# Reshaping a nanobody against CheW

The surface this nanobody covers on the chemotaxis protein CheW, from Betaproteobacteria, is mostly loops, including the chain's tail, with a few strand and helix residues alongside.

Target: MEAGKHLVKLRDFSTQLAERLKAAPQTAAEPTRLAVRIGAENYLLAMEQAGEIVSVPDIAPVPWTKPWYRGLANVRGRLVGVIDLMQLSGRPPLAADQASQMLVLGEALKVNAAILVTRAFGLRNLKDLEPVGRNGEGAPSWEAGRFRDLNGTVLTELDLGRLVTAEAFASIGI

Starting nanobody: QVQLVETGGGLVQPGGSLRLSCTASGFLSSIEFVTWYRQAPGKQRELVAVIKTSSGDTNYTDSVRGRFTISRDNTKNMVYLQMNSLKPEDTAVYYCNVPLNPSWGQGTQVTVSS

Computed backbone of the complex, before any changes:
């Protein structure tokens, strides 16, 4: 029942997003972003790059892979590669109690992967975000601009297109 | 994306041998690993063997170690799985893939029965 209630909530969320996209002015440039937390970091994702958010199933490790490639998970009959984005970004691994969900990447990205997330926590309109500082040297190529929302929360724009084409992402082996 | 075709499956008696082939098509600038998986009826797909293409290093799940050998012909983008001393529990559809590739082949059926 909780899974069914969760699915209904996600369907309502998805329906509302579709209606908002159809209602948006055709000349408007800035779409809505999905806000997610991964550990202590907050990120903004383009809606068209996100697939779905699911609970993390059992993950089967694959030998001789870097620690950020956590292994394979079965999502409704599909095996997807599970990514620890924090480790891939050169940060400490995401703790198990902070990896309760995963974001399956959108099909347009043409990569069979999911990213561990702590949780999705809302939508943000880019017009309500204030740019704050530039990413420093050494920031991963997939971390684009940084913004502050109306509550003072700092979020980093995560470009999943750049992530899946990055050399580090293609280099899974030890 | 890489397109993969598995061939070489069939019906064999216990103790027999088969050689599976994995042909990769499409374009890749480099392939770090090629992995064989299998899926027995009613079970999840499991890893069988892995080859690191640059070094030739291999690894196997415990149940096939010593009986199966993975190898690769780098000039042809072909990978093989030589399966010896086959047992009924090796009966499955066998698949090959490369990491994060969303496209799976049809697989090739291996049936080991007396």
């Amino acid at each position: 029942m909780e899974a069914g209630k969760h699915l209904v909530k996600l369907r309502d969320f998805s329906t509302q997003l579709a209606e908002r996209l159809k209602a948006a002015p055709q000349t408007a440039a800035e779409p809505t972003r999905l806000a997610v937390r991964i550990g202590a970091e907050n990120y903004l994702l383009a809606m068209e790059q996100a697939g779905e958010i699911v609970s993390v199933p059992d993950i089967a490790p694959v030998p001789w892979t870097k620690p950020w490639y956590r292994g394979l998970a079965n999502v409704r009959g599909r095996l997807v590669g599970v990514i620890d984005l924090m480790q891939l970004s050169g940060r400490p691994p995401l703790a198990a109690d902070q990896a309760s969900q995963m974001l399956v990447l959108g099909e347009a990205l043409k990569v069979n992967a999911a990213i561990l997330v702590t949780r999705a926590f809302g939508l943000r309109n880019l017009k309500d975000l204030e740019p704050v500082g530039r990413n420093g040297e050494g920031a991963p190529s997939w971390e684009a601009g940084r913004f502050r929302d109306l509550n003072g929360t700092v979020l980093t724009e995560l470009d999943l297109g750049r992530l899946v084409t990055a050399e580090a992402f293609a280099s899974i082996g030890i | 994306q890489v397109q993969l075709v598995e061939t070489g499956g069939g019906l064999v008696q216990p103790g027999g041998s088969l050689r599976l082939s994995c042909t990769a098509s499409g374009f890749l600038s480099s392939i770090e690993f090629v992995t064989w998986y299998r899926q027995a009826p009613g079970k999840q797909r499991e890893l069988v063997a892995v080859i690191k293409t640059s070094s030739g290093d291999t690894n196997y799940t415990d149940s096939v170690r010593g009986r199966f050998t993975i190898s690769r012909d780098n000039t042809k983008n072909m990978v093989y799985l030589q399966m010896n001393s086959l047992k009924p529990e090796d009966t499955a559809v066998y698949y090959c893939n490369v990491p994060l590739n969303p496209s799976w082949g049809q697989g090739t059926q291996v049936t080991v029965s007396s």

Numbering runs sequentially along each chain, not by an antibody scheme. At the start, the binder's CDR1 meets the target's tail and Trp64, while CDR2 lies against Pro63 and Trp64. CDR3 reaches a hydrophobic patch around target Tyr69, Phe169 and Ile172, and the framework covers target Leu72 and Leu79.

Every structure and verdict here is computed, and none is a measurement. Each candidate mutates the working design, meaning the best binder so far, and is compared with it.

## p.Leu28Thr

Problem: True or false: p.Leu28Thr costs the binder some predicted binding.

Solution: False; predicted binding is retained. Neither leucine nor the smaller, polar threonine makes steady target contact from this CDR1 position, which probably explains the indifference. The working design keeps Leu28.

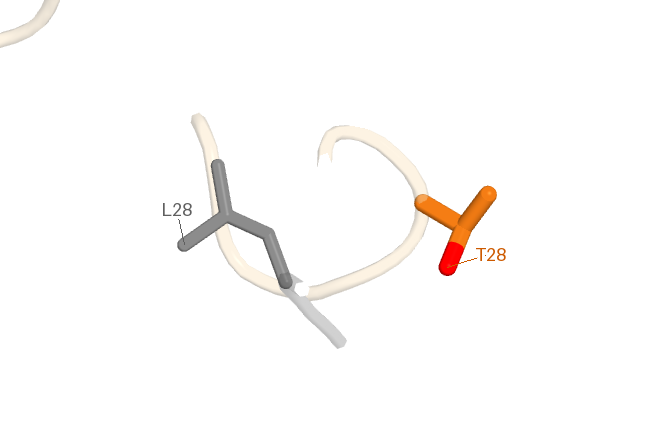
The p.Leu28Thr site, old binder overlaid on the new pose, with the old side chain gray, the new orange, and no target residue (blue in other close-ups) near enough to draw. These views use one predicted model apiece and draw its polar contacts as dashes; the description keeps to bonds found in a majority of the models.

## p.Pro99Phe/p.Leu100Tyr

Problem: Does predicted binding survive p.Pro99Phe/p.Leu100Tyr intact?

Solution: Yes, and it is predicted to improve. In CDR3, Pro99 touches only target Ile172, whereas Phe99 also reaches Val62 and Tyr69. Tyr100 keeps leucine's packing and its backbone hydrogen bond with target Asn112, adds Ile83 and Val111, and hydrogen-bonds to the Phe169 backbone. Aromatic rings seem to fill this hydrophobic patch better, though the credit cannot be divided here. Both mutations join the working design.

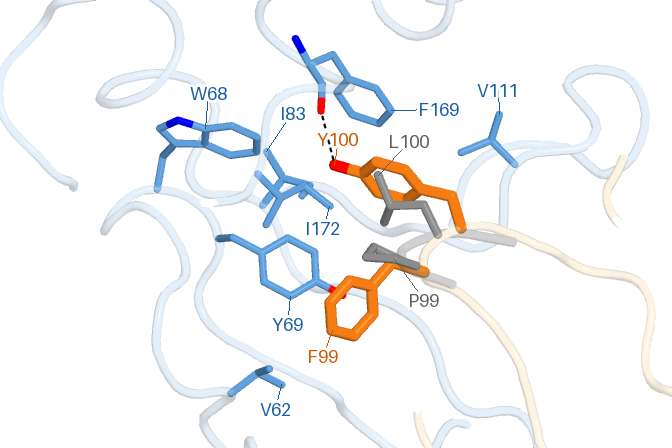
p.Pro99Phe/p.Leu100Tyr among target Val62, Tyr69, Ile83, Val111, Phe169 and Ile172.

## p.Asp57Gly

Problem: Would p.Asp57Gly tighten or loosen the modelled grip?

Solution: Loosen it, in the model. Asp57 in CDR2 rests against target Trp64, which glycine hardly reaches. Removing the side chain likely leaves that large ring less covered, and Asp57 stays.

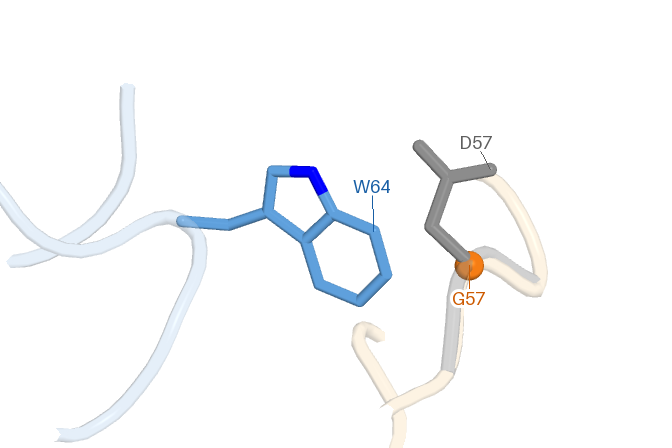
p.Asp57Gly beside target Trp64, with the old binder overlaid on the new pose.

## p.Tyr100Glu

Problem: I only have budget for variants predicted to bind better. Does p.Tyr100Glu qualify?

Solution: It doesn't; predicted binding drops sharply. The candidate has no reliable pose, so its contacts are unknown. Replacing a ring with a carboxylate among hydrophobic target residues plausibly sacrifices packing and buries a charge. Tyr100 stays.

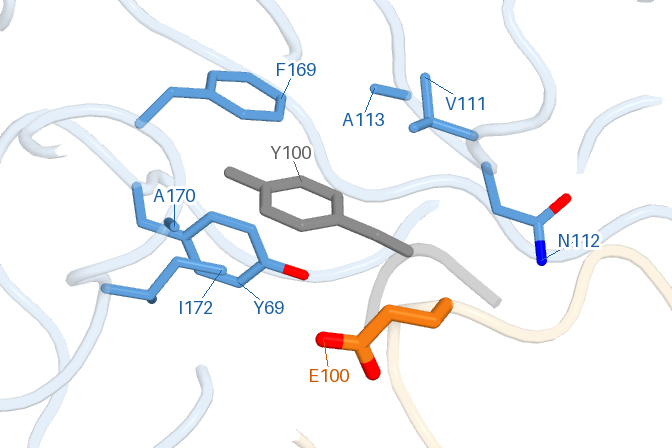
p.Tyr100Glu with target Tyr69, Val111, Phe169 and Ile172.

## p.Asn59Gly

Problem: True or false: p.Asn59Gly weakens the predicted binding.

Solution: False; the predicted gain is large. Asn59 in CDR2 lies against target Pro63 and Trp64, which glycine only grazes. However, the backbone of binder Thr58 now hydrogen-bonds to Trp64, binder Leu47 meets target Leu72, and Phe99 reaches target Thr65. Losing the side chain may let the surfaces settle closer. Gly59 is carried forward.

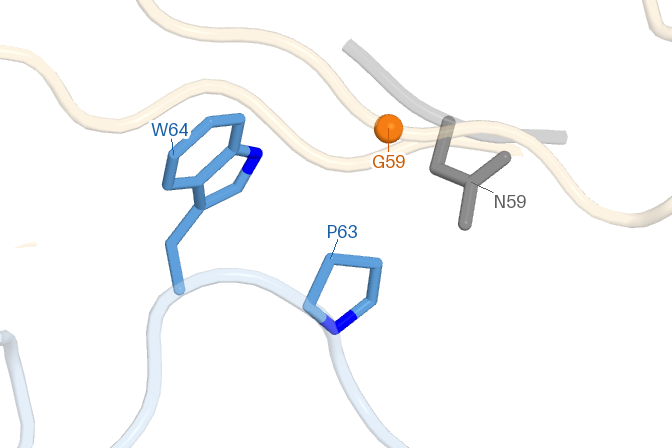
p.Asn59Gly next to target Pro63 and Trp64.

## p.Ile31Tyr

Problem: Does computed binding come through p.Ile31Tyr intact?

Solution: Yes, and the computed binding improves. Neither residue touches the target steadily from this CDR1 position, and binder Phe99 even loses its contact with target Tyr69. The contacts do not explain the gain. Tyr31 enters the working design.

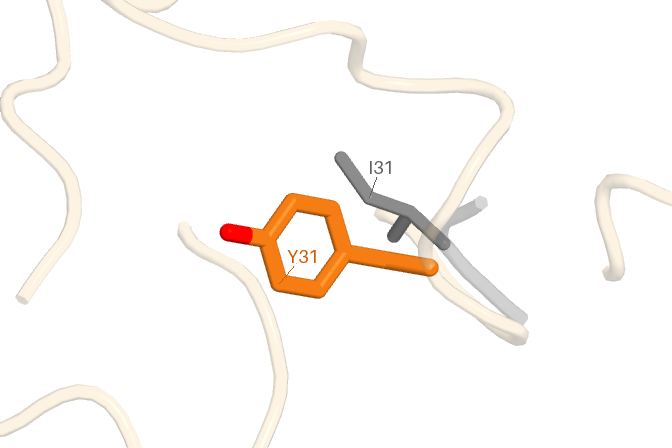
p.Ile31Tyr, with no target residue close enough to show.

## p.Phe99Pro/p.Tyr100His

Problem: Should we expect p.Phe99Pro/p.Tyr100His to tighten or loosen the grip?

Solution: Expect it to loosen greatly. Pro99 keeps target Ile172 but gives up Val62 and Thr65. His100 preserves tyrosine's hydrogen bonds yet packs only against target Phe169. Those bonds apparently cannot make up for lost hydrophobic contact, though either mutation could be responsible. Neither is kept.

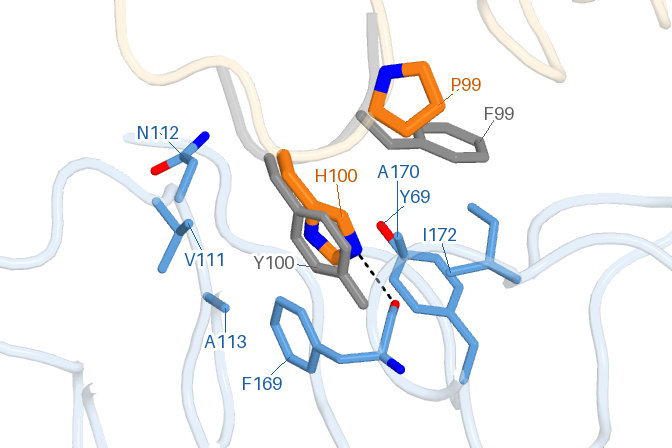
p.Phe99Pro/p.Tyr100His near target Tyr69, Asn112, Phe169 and Ile172.

## p.Gly59Lys

Problem: My budget covers only predicted improvements. Does p.Gly59Lys qualify?

Solution: It doesn't; predicted binding falls a long way. Lysine makes more contact with target Pro63 and Trp64 than glycine does, but binder Thr58 loses its hydrogen bond to Trp64, and binder Val50 loses target Val62. A side chain here seems to act as a wedge. Gly59 remains.

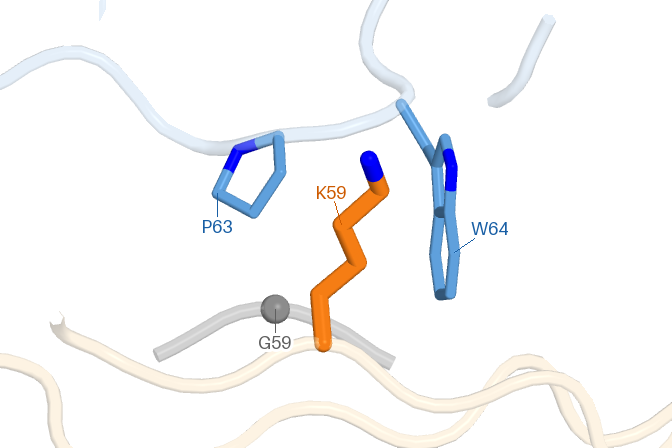
p.Gly59Lys alongside target Pro63 and Trp64.

## p.Pro102Gln

Problem: True or false: p.Pro102Gln gives up some modelled binding.

Solution: False; modelled binding holds about level. Pro102 in CDR3 touches target Lys110, and glutamine extends this to Val111 and Asn112. Binder Gln1 also gains a hydrogen bond to the Lys110 backbone. The extra contacts evidently add little, so Pro102 stays.

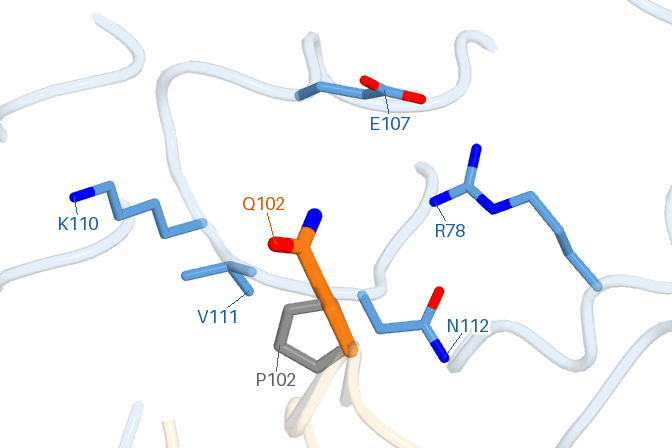
p.Pro102Gln by target Lys110, Val111 and Asn112.

## p.Gly59Asn/p.Tyr100Leu

Problem: Does predicted binding survive p.Gly59Asn/p.Tyr100Leu?

Solution: No, it is predicted to weaken severely. Both positions revert to their starting residues. Asn59 presses on target Pro63 and Trp64 again, and binder Thr58 loses its hydrogen bond. Leu100 lacks tyrosine's contacts with target Tyr69, Ile83 and Ala113, and its bond to Phe169. Both changes may contribute, and neither is adopted.

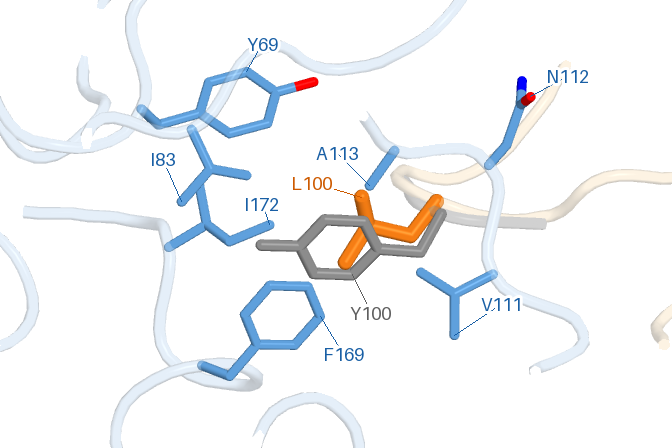
The p.Tyr100Leu site with target Tyr69, Ile83, Ala113 and Phe169.

## p.Pro102Thr

Problem: Would p.Pro102Thr tighten or loosen the computed grip?

Solution: Likely neither, by the prediction. Like glutamine, threonine adds target Val111 and Asn112 to proline's Lys110 contact. Three quite different side chains fare alike, suggesting a tolerant position. The working design is unchanged.

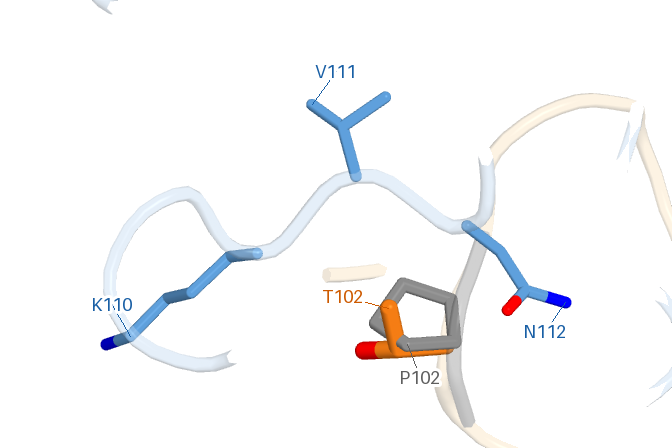
p.Pro102Thr beside target Lys110, Val111 and Asn112.

## p.Phe33Leu/p.Asn101Val

Problem: I can only afford variants expected to bind better. Does p.Phe33Leu/p.Asn101Val make the cut?

Solution: It doesn't; expected binding is much lower. Phe33 in CDR1 spans target Trp64, Thr65, Ile172 and Gly173, while leucine keeps only Ile172. In CDR3, Asn101 just brushes target Asn112, whereas Val101 bonds to it through its backbone. Binder Arg45, Leu47 and Val50 also lose contacts, hinting at a wider shift. This candidate alone cannot assign blame, and both mutations are dropped.

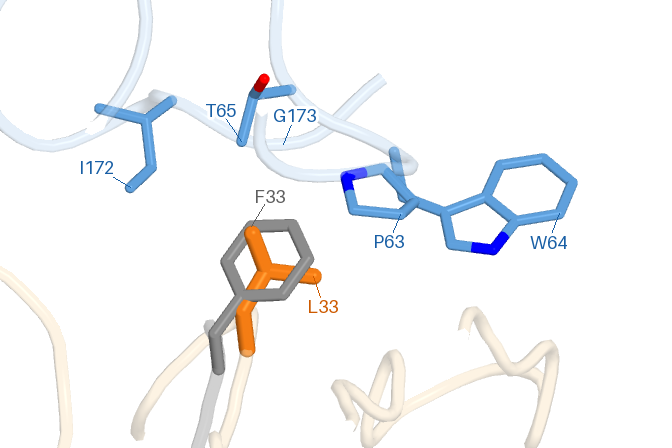
The p.Phe33Leu site with target Trp64, Thr65, Ile172 and Gly173.

## p.Val50Tyr

Problem: True or false: p.Val50Tyr reduces predicted binding.

Solution: True, and the predicted loss is large. Val50 in CDR2 fits against target Val62 and Pro63. With tyrosine, no dependable pose emerges, perhaps because the ring is too bulky for that space. Val50 is retained.

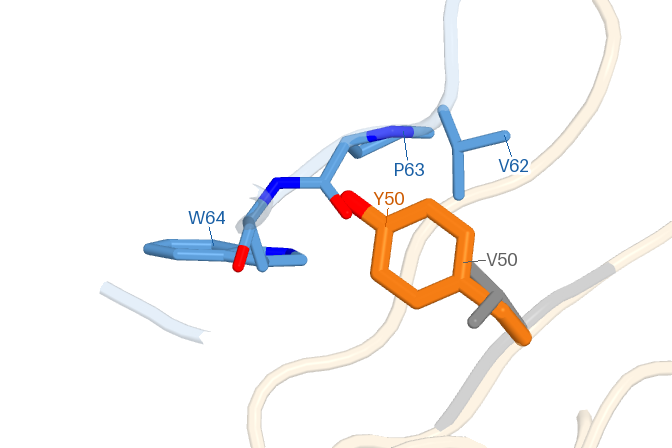
p.Val50Tyr laid onto the earlier design's pose, near target Val62, Pro63 and Trp64.

## p.Tyr100Arg

Problem: Does modelled binding withstand p.Tyr100Arg?

Solution: No, it weakens drastically in the model. As with glutamate, the pose is too uncertain to read. The hydrophobic patch that holds tyrosine appears to disfavor either charge, so Tyr100 stays.

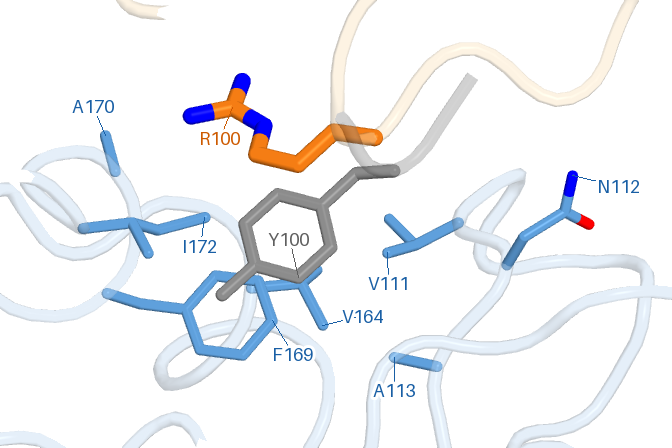
p.Tyr100Arg with target Val111, Ala113, Phe169 and Ile172.

## p.Phe33Leu

Problem: Would p.Phe33Leu alone tighten or loosen the predicted grip?

Solution: Probably neither; the prediction is about the same. Leucine keeps only target Trp64 from phenylalanine's contacts, while binder Lys52 picks up Trp64 and Phe99 regains target Tyr69, perhaps compensating. The earlier double mutant's decline therefore points to p.Asn101Val or to the combination. Phe33 stays.

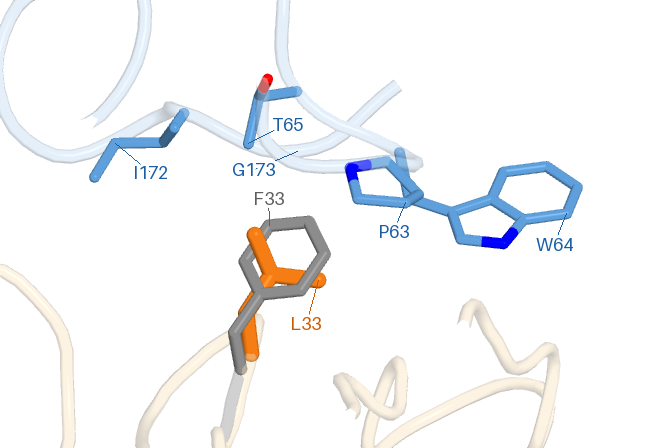
p.Phe33Leu near target Trp64, Thr65, Ile172 and Gly173.

## p.Lys52Leu

Problem: I only have funds for predicted gains in binding. Does p.Lys52Leu qualify?

Solution: It doesn't; predicted binding goes down steeply. Lys52 in CDR2 hydrogen-bonds to the backbone of Ile174, at the target's tail. Leucine cannot donate that bond and makes no lasting contact, and binder Val50 loses target Val62. The lysine likely anchors the tail, and it is kept.

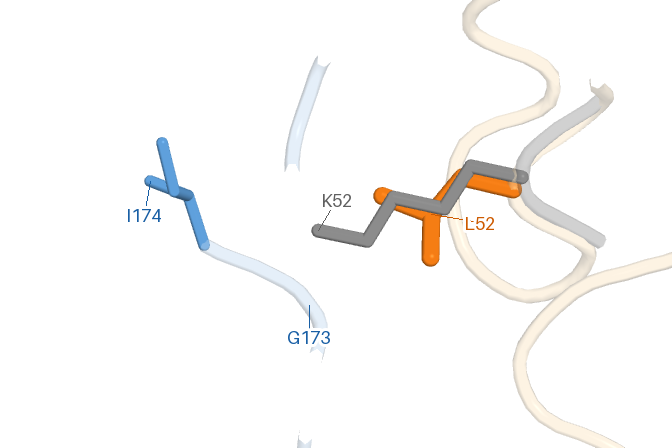
p.Lys52Leu next to target Gly173 and Ile174.

## p.Phe99Ile/p.Tyr100Leu

Problem: True or false: p.Phe99Ile/p.Tyr100Leu costs the binder some computed binding.

Solution: True, much of the computed binding is lost. Ile99 touches target Tyr69 in place of Val62, Thr65 and Ile172. Leu100 keeps the backbone bond with target Asn112 but packs only against Phe169 and Ile172. Hydrophobicity seems insufficient without the rings' reach, though the two effects are not separated here. Neither mutation is kept.

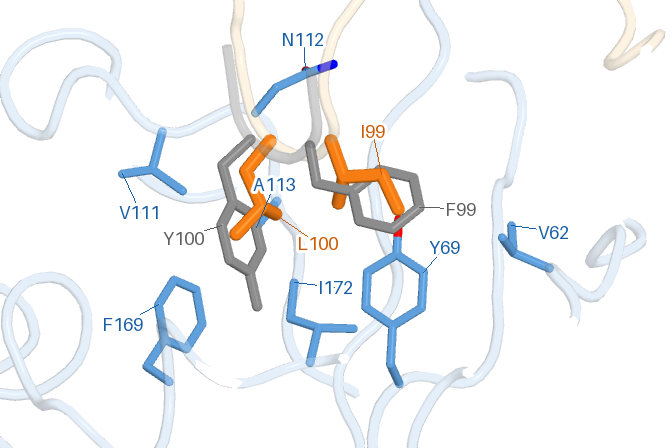
p.Phe99Ile/p.Tyr100Leu among target Val62, Tyr69, Phe169 and Ile172.

## p.Tyr100Leu

Problem: Does predicted binding survive p.Tyr100Leu on its own?

Solution: No, the prediction is far weaker. Leucine loses target Tyr69, Ile83, Val111 and Ala113, along with the hydrogen bond to Phe169. This mutation alone is enough for a large decline, so the double mutants containing it say little about their other halves. Tyr100 remains.

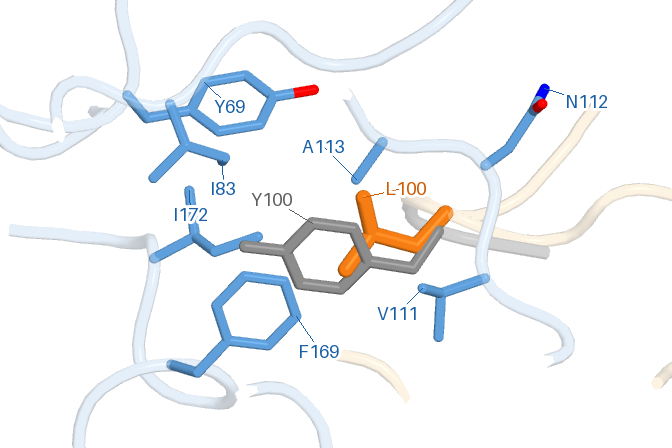
p.Tyr100Leu surrounded by target Tyr69, Ile83, Val111, Ala113 and Phe169.

## What CheW asks of a binder

The best design carries p.Ile31Tyr/p.Asn59Gly/p.Pro99Phe/p.Leu100Tyr. Its interface is confidently modelled, and it is predicted to bind far better than the starting nanobody.

Final sequence: QVQLVETGGGLVQPGGSLRLSCTASGFLSSYEFVTWYRQAPGKQRELVAVIKTSSGDTGYTDSVRGRFTISRDNTKNMVYLQMNSLKPEDTAVYYCNVFYNPSWGQGTQVTVSS

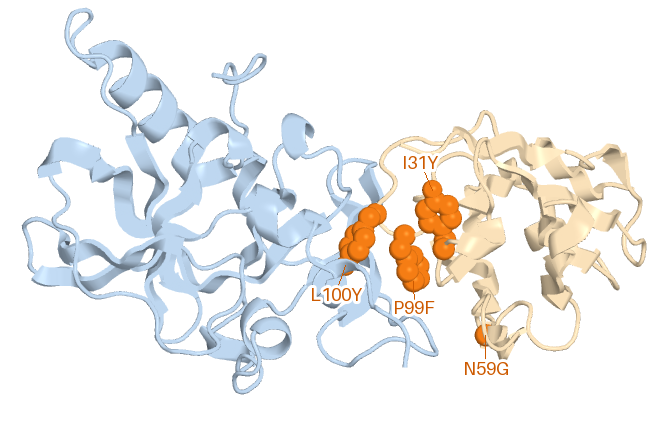
The final complex, with the target pale blue, the binder pale orange and side chains that differ from the start as orange spheres.

The predictions favor tyrosine at binder position 100, where it fills the target patch of Tyr69, Ile83, Val111, Ala113, Phe169 and Ile172 and hydrogen-bonds to the Phe169 backbone. Phe99 extends that packing, although it is never varied alone.

Along target Val62, Pro63 and Trp64, they favor a close fit from the binder: compact Val50, a side chain such as aspartate at 57, and glycine at 59. The target's tail appears to want a long hydrogen-bond donor like Lys52. Tyr31 helps for reasons the contacts leave unclear, while binder positions 28, 33 and 102 tolerate the single substitutions tried.

The changes to avoid, on these predictions, are a charge or a smaller side chain at binder position 100, bulk at 50 or 59, and removing the side chain at 57 or the donor at 52.